# Fitting a helical minibinder to a ferredoxin oxidoreductase subunit

The chemical problem at this site is how to cover exposed hydrophobic side chains while satisfying the charges and backbone groups between them. The target is the delta subunit of 2-oxoglutarate ferredoxin oxidoreductase from Desulfurococcaceae, and the binder has 94 residues. All structures and binding effects here are computed, and nothing has been measured.

Target sequence: MAHALSLISKENKKYRVNVIIDRCKECGLCINICPVKVLSKSGILNKNGYRPPDPVNIEKCIGCRLCEYSCPDFAIFVEGVGK

Starting binder: GKSKEEILEEAFDKYHDEQVSLLSEFFKKTKKSGNGKLMRKLLKAFRKEKAEFYKRELEPEDDEDDEEAIKRVVESFHRKMRKIIRKFLKELSG

Folding the sequences together gives this model.
């Protein structure tokens, strides 16, 4: 049983936000720091009983990477789309 | 035998609660004081330390059996991150 190893991934025209589901410990820092409120708590429980963030408002993402920088578990990454 | 990913996960787990506690305190205080500039300065310093961590992670790969080197890099990274947070907590007080 192979999959992208429990990722939540959403993109707009410029940016993709990736969440490694099982590394997240639901600290809420990334949700709190996002200046445009891209992220909210997902409805998914990961293997440790935590709810990782979901980029529900991905269209608002400006690519600032503050969520990525704040994460203590390296569970969230922002990358450019279209190379 | 443990994979490199497992070693990294275990090493990060050690420091998670401390880091979250300190950073949460900082975020709460910056919200109350409205000091968004200081919050952005802290996260910019975090970007710098994360970039340094990636560089050190590549160096331990010269010796793939060196679990201790990986643990030391992770420990050093978190120690520096805590120092940054405590420094900015003091700046909020001033």
């Amino acid at each position: 049983m192979a999959h992208a190893l429990s990722l939540i991934s959403k993109e707009n025209k410029k940016y993709r936000v990736n969440v490694i589901i099982d590394r997240c410990k639901e600290c809420g820092l990334c949700i709190n720091i996002c200046p445009v409120k891209v992220l909210s708590k997902s409805g998914i429980l990961n293997k440790n009983g935590y709810r990782p963030p979901d980029p529900v408002n991905i269209e608002k993402c400006i690519g600032c990477r503050l969520c990525e920088y704040s994460c203590p578990d390296f569970a969230i990454f922002v990358e450019g789309v279209g190379k | 035998g443990k994979s490199k990913e497992e070693i990294l996960e275990e090493a990060f787990d050690k420091y998670h609660d401390e880091q979250v506690s300190l950073l949460s305190e900082f975020f709460k205080k910056t919200k109350k004081s409205g000091n968004g500039k200081l919050m952005r300065k802290l996260l910019k310093a975090f970007r710098k330390e994360k970039a340094e961590f990636y560089k050190r992670e590549l160096e331990p790969e010269d010796d793939e059996d060196d679990e201790e080197a990986i643990k030391r890099v992770v420990e050093s990274f978190h120690r520096k991150m805590r120092k940054i947070i405590r420094k900015f907590l003091k700046e909020l007080s001033g």

At the start, binder helix 1 runs past target Arg23, Lys25, Cys27 and Leu29, while helix 2 covers target Ile33, Leu66, Tyr69 and Ser70. These helices and helix 3 converge on Phe74 in a target loop. Each trial mutates the running best and is compared with it.

## Trial 1: Leu42→Phe

Leu42→Phe in binder helix 2 gives a large predicted loss. Leu42 has no consistent contact with the target, yet the variant cannot be placed with confidence. The contacts do not explain this, though the larger ring may disturb the binder's own packing.

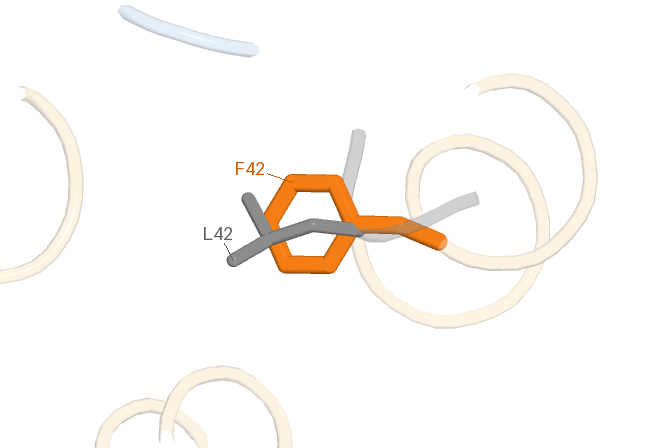
Leu42→Phe, with the old side chain gray and the new one orange; target residues, blue in close-ups, are too distant to appear here. These views use one predicted model apiece and draw its polar contacts as dashes; only those that persist from model to model count as bonds in the text.

## Trial 2: Gln19→Arg

With Gln19→Arg in helix 1, the binder is predicted to bind far worse. Gln19 rests against target Pro72, whereas the arginine variant has no reliable pose. A longer, charged side chain may fit poorly against this loop.

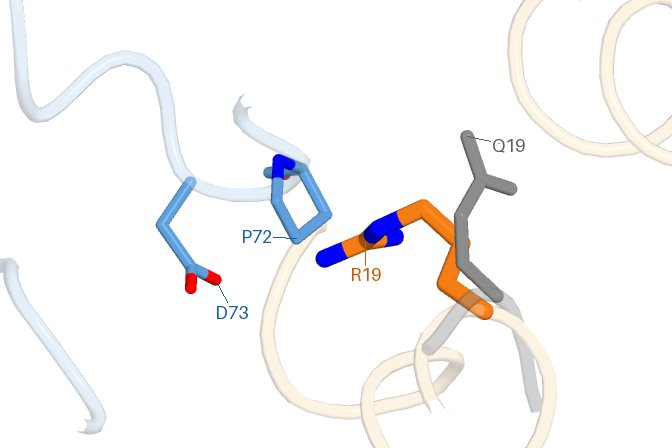
Gln19→Arg, overlaid on the earlier design's pose, beside target Pro72 and Asp73.

## Trial 3: Lys50→Glu

Lys50→Glu in helix 2 makes the modelled interaction much weaker. Lys50 hydrogen-bonds to the backbone of target Glu68, Tyr69 and Cys71, and lies against Tyr69 and Phe74. Glutamate cannot donate hydrogen bonds to backbone carbonyls, which probably explains why no dependable pose remains.

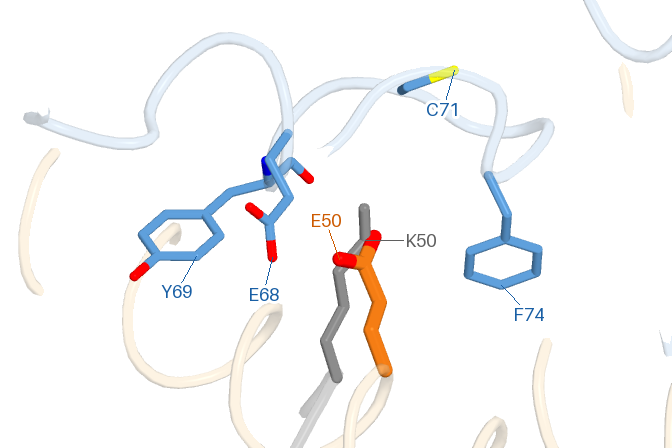
Lys50→Glu with target Glu68, Tyr69, Cys71 and Phe74.

## Trial 4: Phe12→Met and Phe27→Leu

Together, Phe12→Met and Phe27→Leu in helix 1 leave predicted binding about the same. Met12 keeps the contact with target Phe74. Leu27 holds target Ile33 but lets go of Leu29, which binder Val20 now touches, and binder Leu23 reaches target Ser70. Neighbors may be compensating for the missing rings. The starting design remains the running best.

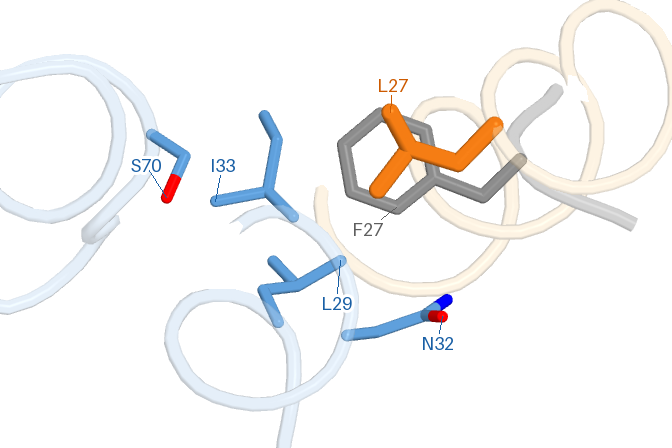
Phe27→Leu near target Leu29, Asn32, Ile33 and Ser70.

## Trial 5: Tyr54→Arg

Tyr54→Arg in helix 2 brings a predicted gain. Both side chains pack against target Phe74, while the binder loses Glu5's salt bridge to target Arg23 and Lys50's packing on target Tyr69. Arginine's flat, cationic end can sit favorably on an aromatic ring, but the contacts alone do not account for the gain. Arg54 is carried forward.

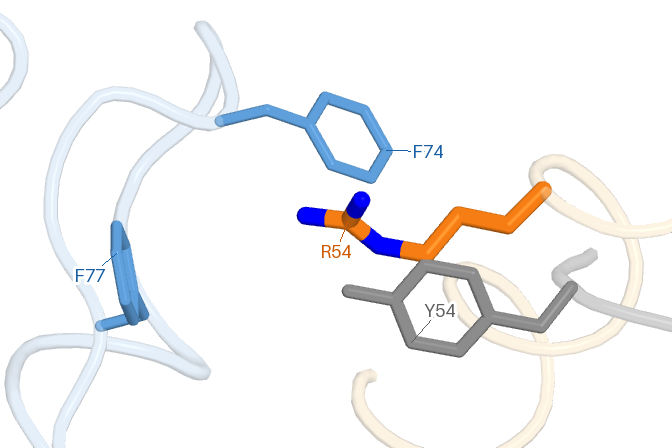
Tyr54→Arg beside target Phe74 and Phe77.

## Trial 6: Phe27→Leu

Phe27→Leu on its own makes essentially no predicted difference. In this running best, Phe27 touches target Leu29, Ile33 and Ser70; leucine keeps only Ile33. The ring's extra reach appears dispensable, and the mutation is not kept.

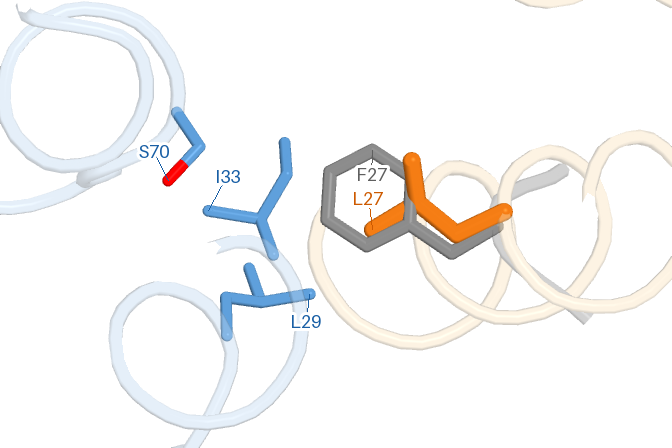
Phe27→Leu with target Leu29, Ile33 and Ser70.

## Trial 7: Leu43→Lys

Leu43→Lys in helix 2 produces a large predicted loss. Leu43 sits among target Ile33, Leu66, Tyr69 and Ser70. Lysine retains Leu66 and Tyr69 and hydrogen-bonds to the backbone of target Cys64, while binder Phe46 and Lys50 gain contacts with Tyr69. Those additions probably cannot pay for putting a charge into a largely nonpolar patch.

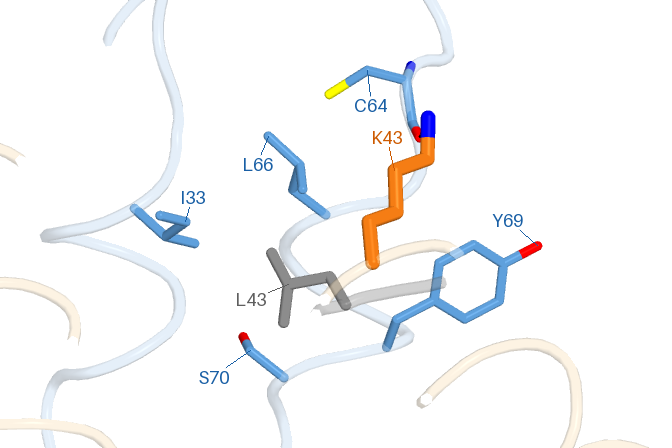
Leu43→Lys among target Ile33, Cys64, Leu66, Tyr69 and Ser70.

## Trial 8: Phe12→Tyr

The modelled interaction gets weaker with Phe12→Tyr. Tyrosine keeps target Phe74 and adds Asp73. Binder His16 also packs against Asp73, Phe46 meets target Tyr69, and the Glu5 salt bridge returns. The added contacts do not explain a loss; the hydroxyl may be poorly accommodated where phenylalanine, and apparently methionine, fit.

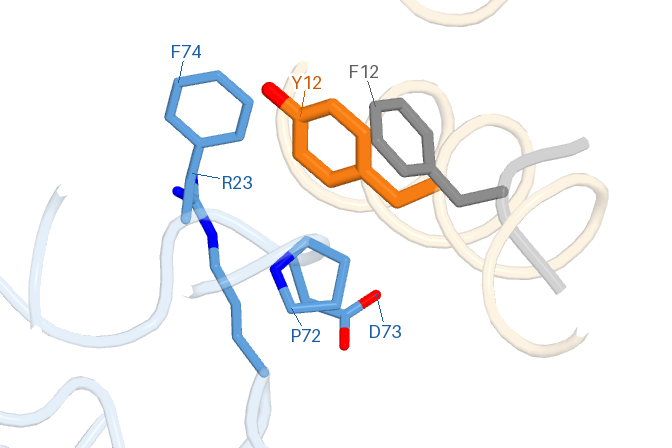
Phe12→Tyr near target Arg23, Pro72, Asp73 and Phe74.

## Trial 9: Met39→Glu

The variant with Met39→Glu in helix 2 is predicted to bind worse. Methionine lies against target Ile33, which glutamate only grazes. A carboxylate prefers water and is likely a poor cover for that hydrocarbon side chain.

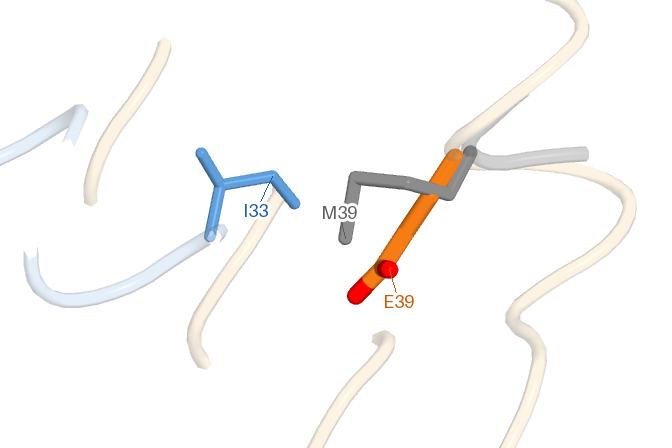
Met39→Glu beside target Ile33.

## Trial 10: Phe53→Ile

A predicted loss follows Phe53→Ile in helix 2. Phe53 packs against target Phe74, but isoleucine makes no lasting target contact, and binder Arg54 loses Phe74 too. The Glu5 salt bridge returns and Lys50 gains contacts with target Tyr69, without making up the difference. The shorter, branched side chain seems to leave Phe74 less enclosed.

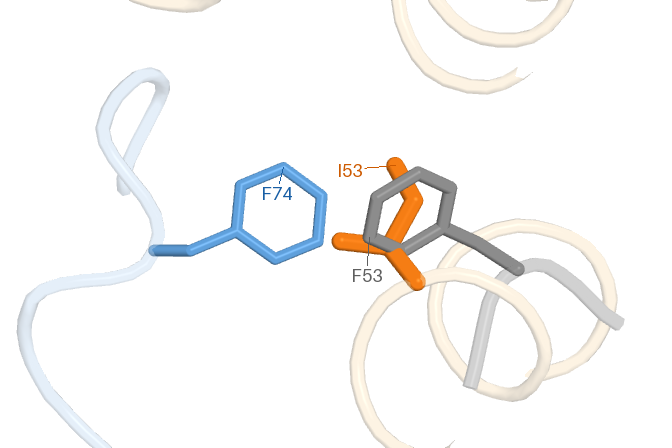
Phe53→Ile at target Phe74, with the old binder overlaid on the new pose.

## Trial 11: Leu43→Val

Leu43→Val weakens the modelled interaction. Valine still touches target Leu66 and Tyr69 but misses Ile33 and Ser70, while binder Lys50 gains packing against Tyr69. Being nonpolar is apparently not enough here: valine may be too short, and its β-branching suits a helix less well.

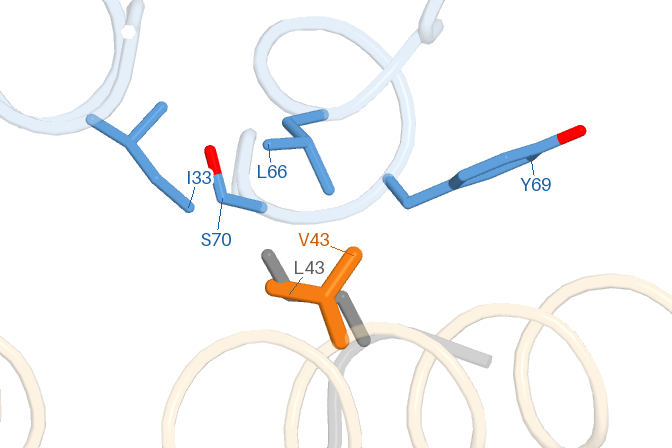
Leu43→Val with target Ile33, Leu66, Tyr69 and Ser70.

## Trial 12: Phe27→Leu and Met39→Phe

Combining Phe27→Leu with Met39→Phe gives a predicted loss. Leu27 again keeps only target Ile33. Phe39 holds Ile33 and adds target Leu66, but binder Leu43 loses Ile33 and Ser70. Elsewhere, binder Glu5, Val20 and Lys50 pick up contacts with target Arg23, Leu29 and Tyr69, respectively. Since Leu27 alone is neutral in the same background, the likely cause is Phe39 or the pairing, perhaps through crowding of Leu43.

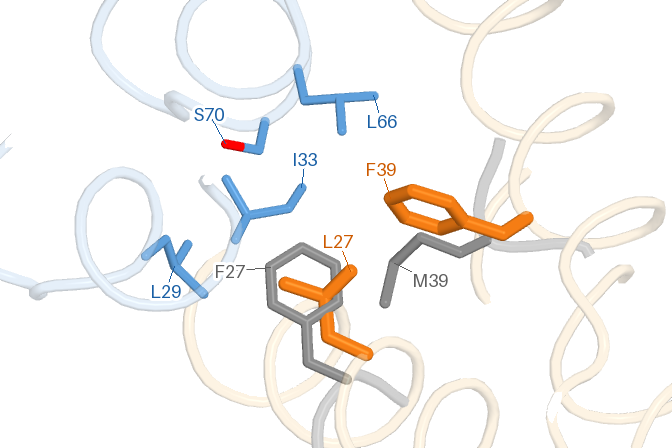
Phe27→Leu and Met39→Phe near target Leu29, Ile33, Leu66 and Ser70.

## Trial 13: Leu43→Met

With Leu43→Met, the modelled interaction gets stronger. Methionine gives up target Ile33 but keeps Leu66, Tyr69 and Ser70. Binder Lys50 gains packing and a backbone hydrogen bond with Tyr69, although it does so with Lys43 as well. Methionine probably fits because it offers length and flexibility without lysine's charge or valine's branching. Met43 joins Arg54 in the running best.

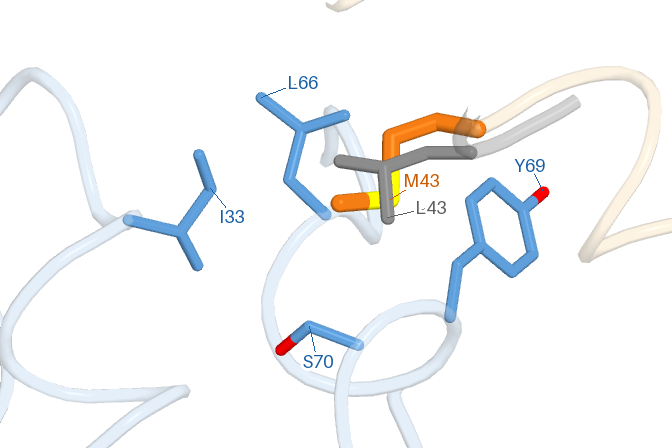
Leu43→Met among target Ile33, Leu66, Tyr69 and Ser70.

## Trial 14: Phe27→Ile

Predicted binding holds roughly steady with Phe27→Ile. Like leucine, isoleucine keeps target Ile33 and loses Leu29. Binder His16 gains target Pro72, while binder Glu9 loses a salt bridge to target Lys47. Position 27 again seems tolerant of a smaller hydrophobic residue, and Phe27 stays.

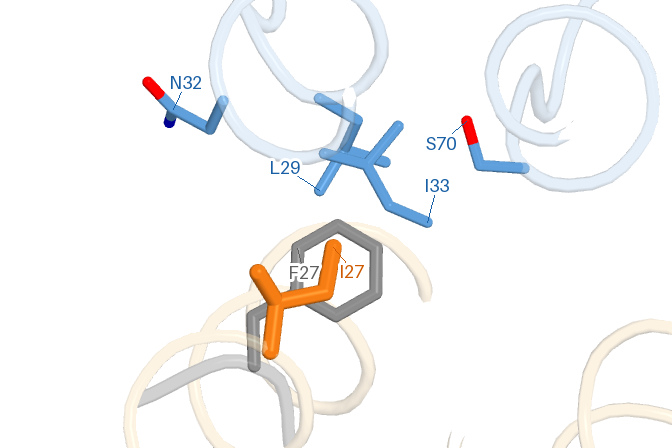
Phe27→Ile near target Leu29, Asn32, Ile33 and Ser70.

## Trial 15: Glu9→Met and Leu23→Phe

The binder carrying Glu9→Met and Leu23→Phe, both in helix 1, is predicted to bind better. Glu9 has a salt bridge to target Lys47 and a hydrogen bond to Asn48; Met9 instead packs against target Arg23. Binder Phe23 keeps leucine's contacts with target Leu29 and Ser70. Binder Phe12 adds target Asp73, and Phe27 shifts from target Leu29 to Asn32. Fuller nonpolar packing may outweigh the lost polar bonds, but neither mutation can be credited separately. Both are carried forward.

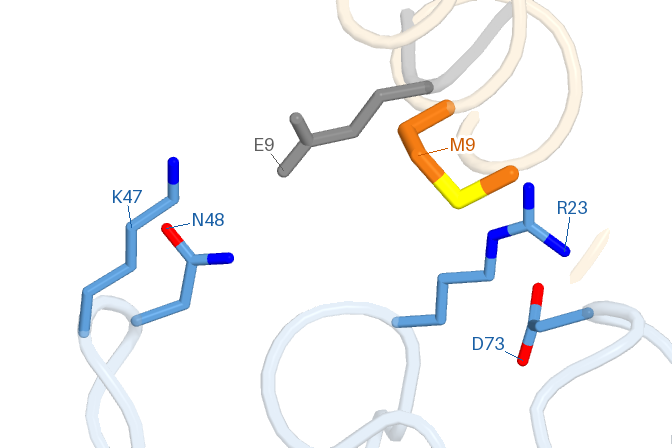
Glu9→Met with target Arg23, Lys47, Asn48 and Asp73.

## Trial 16: Phe77→Lys

Phe77→Lys in binder helix 3 causes a large predicted loss. Binder Phe77 packs against target Phe74, and with lysine the complex has no trustworthy pose. Replacing the ring with a charge may disrupt both that contact and the packing between the binder's helices. Phe77 stays.

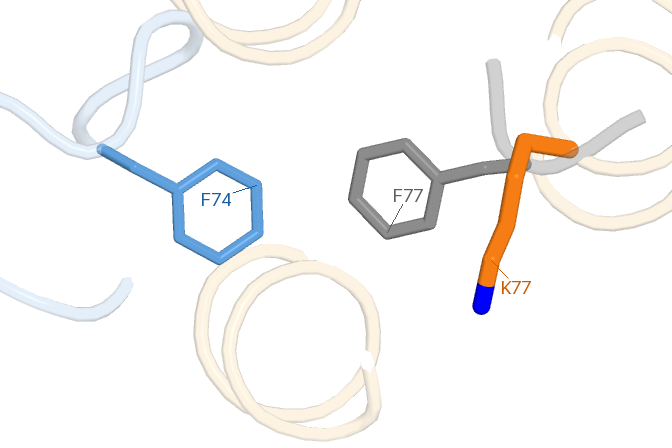
Binder Phe77→Lys, overlaid on the earlier design's pose, beside target Phe74.

## The resulting design

The overall best comes from trial 15 and carries Glu9→Met, Leu23→Phe, Leu43→Met and Tyr54→Arg. It is predicted to bind far better than the start, with a confidently modelled interface in which binder Arg54 also forms a salt bridge with target Glu68.

Final binder: GKSKEEILMEAFDKYHDEQVSLFSEFFKKTKKSGNGKLMRKLMKAFRKEKAEFRKRELEPEDDEDDEEAIKRVVESFHRKMRKIIRKFLKELSG

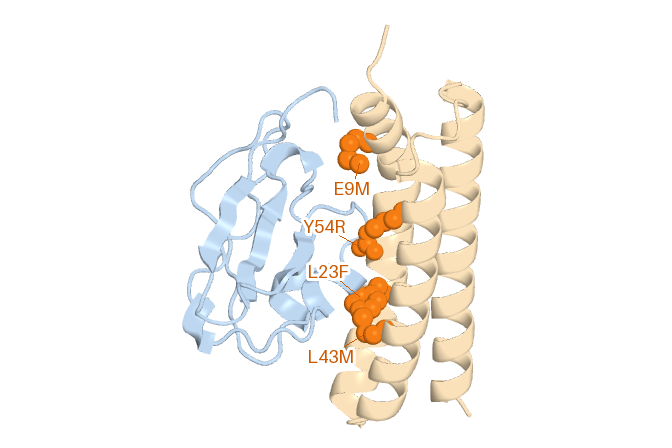
The final complex, with the target pale blue, the binder pale orange and the side chains that differ from the start as orange spheres.

## What this target wants from a binder

The predictions favor enclosing target Phe74 with binder Phe12, Phe53, Phe77 and Arg54, while Lys50 donates hydrogen bonds to the nearby target backbone. Over target Leu66, Tyr69 and Ser70, they favor a long, flexible, uncharged residue at binder position 43, with methionine the best of those tried. Target Ile33 suits binder Met39 and a hydrophobic residue at position 27, which need not be aromatic. Binder Met9 and Phe23 are favored as a pair. Binder Glu5, Asp13 and His16 supply polar partners for target Arg23, Lys25 and Asp73, though none is tested by mutation.

The predictions argue against reversing the charge at binder position 50, adding charge at 19, 39, 43 or 77, using shorter branched residues at 43 or 53, and adding a hydroxyl at 12. Extra bulk is disfavored at 42 and probably at 39. Several variants gain contacts yet are predicted to bind worse, so the chemical fit of each side chain appears to matter more than how much it touches.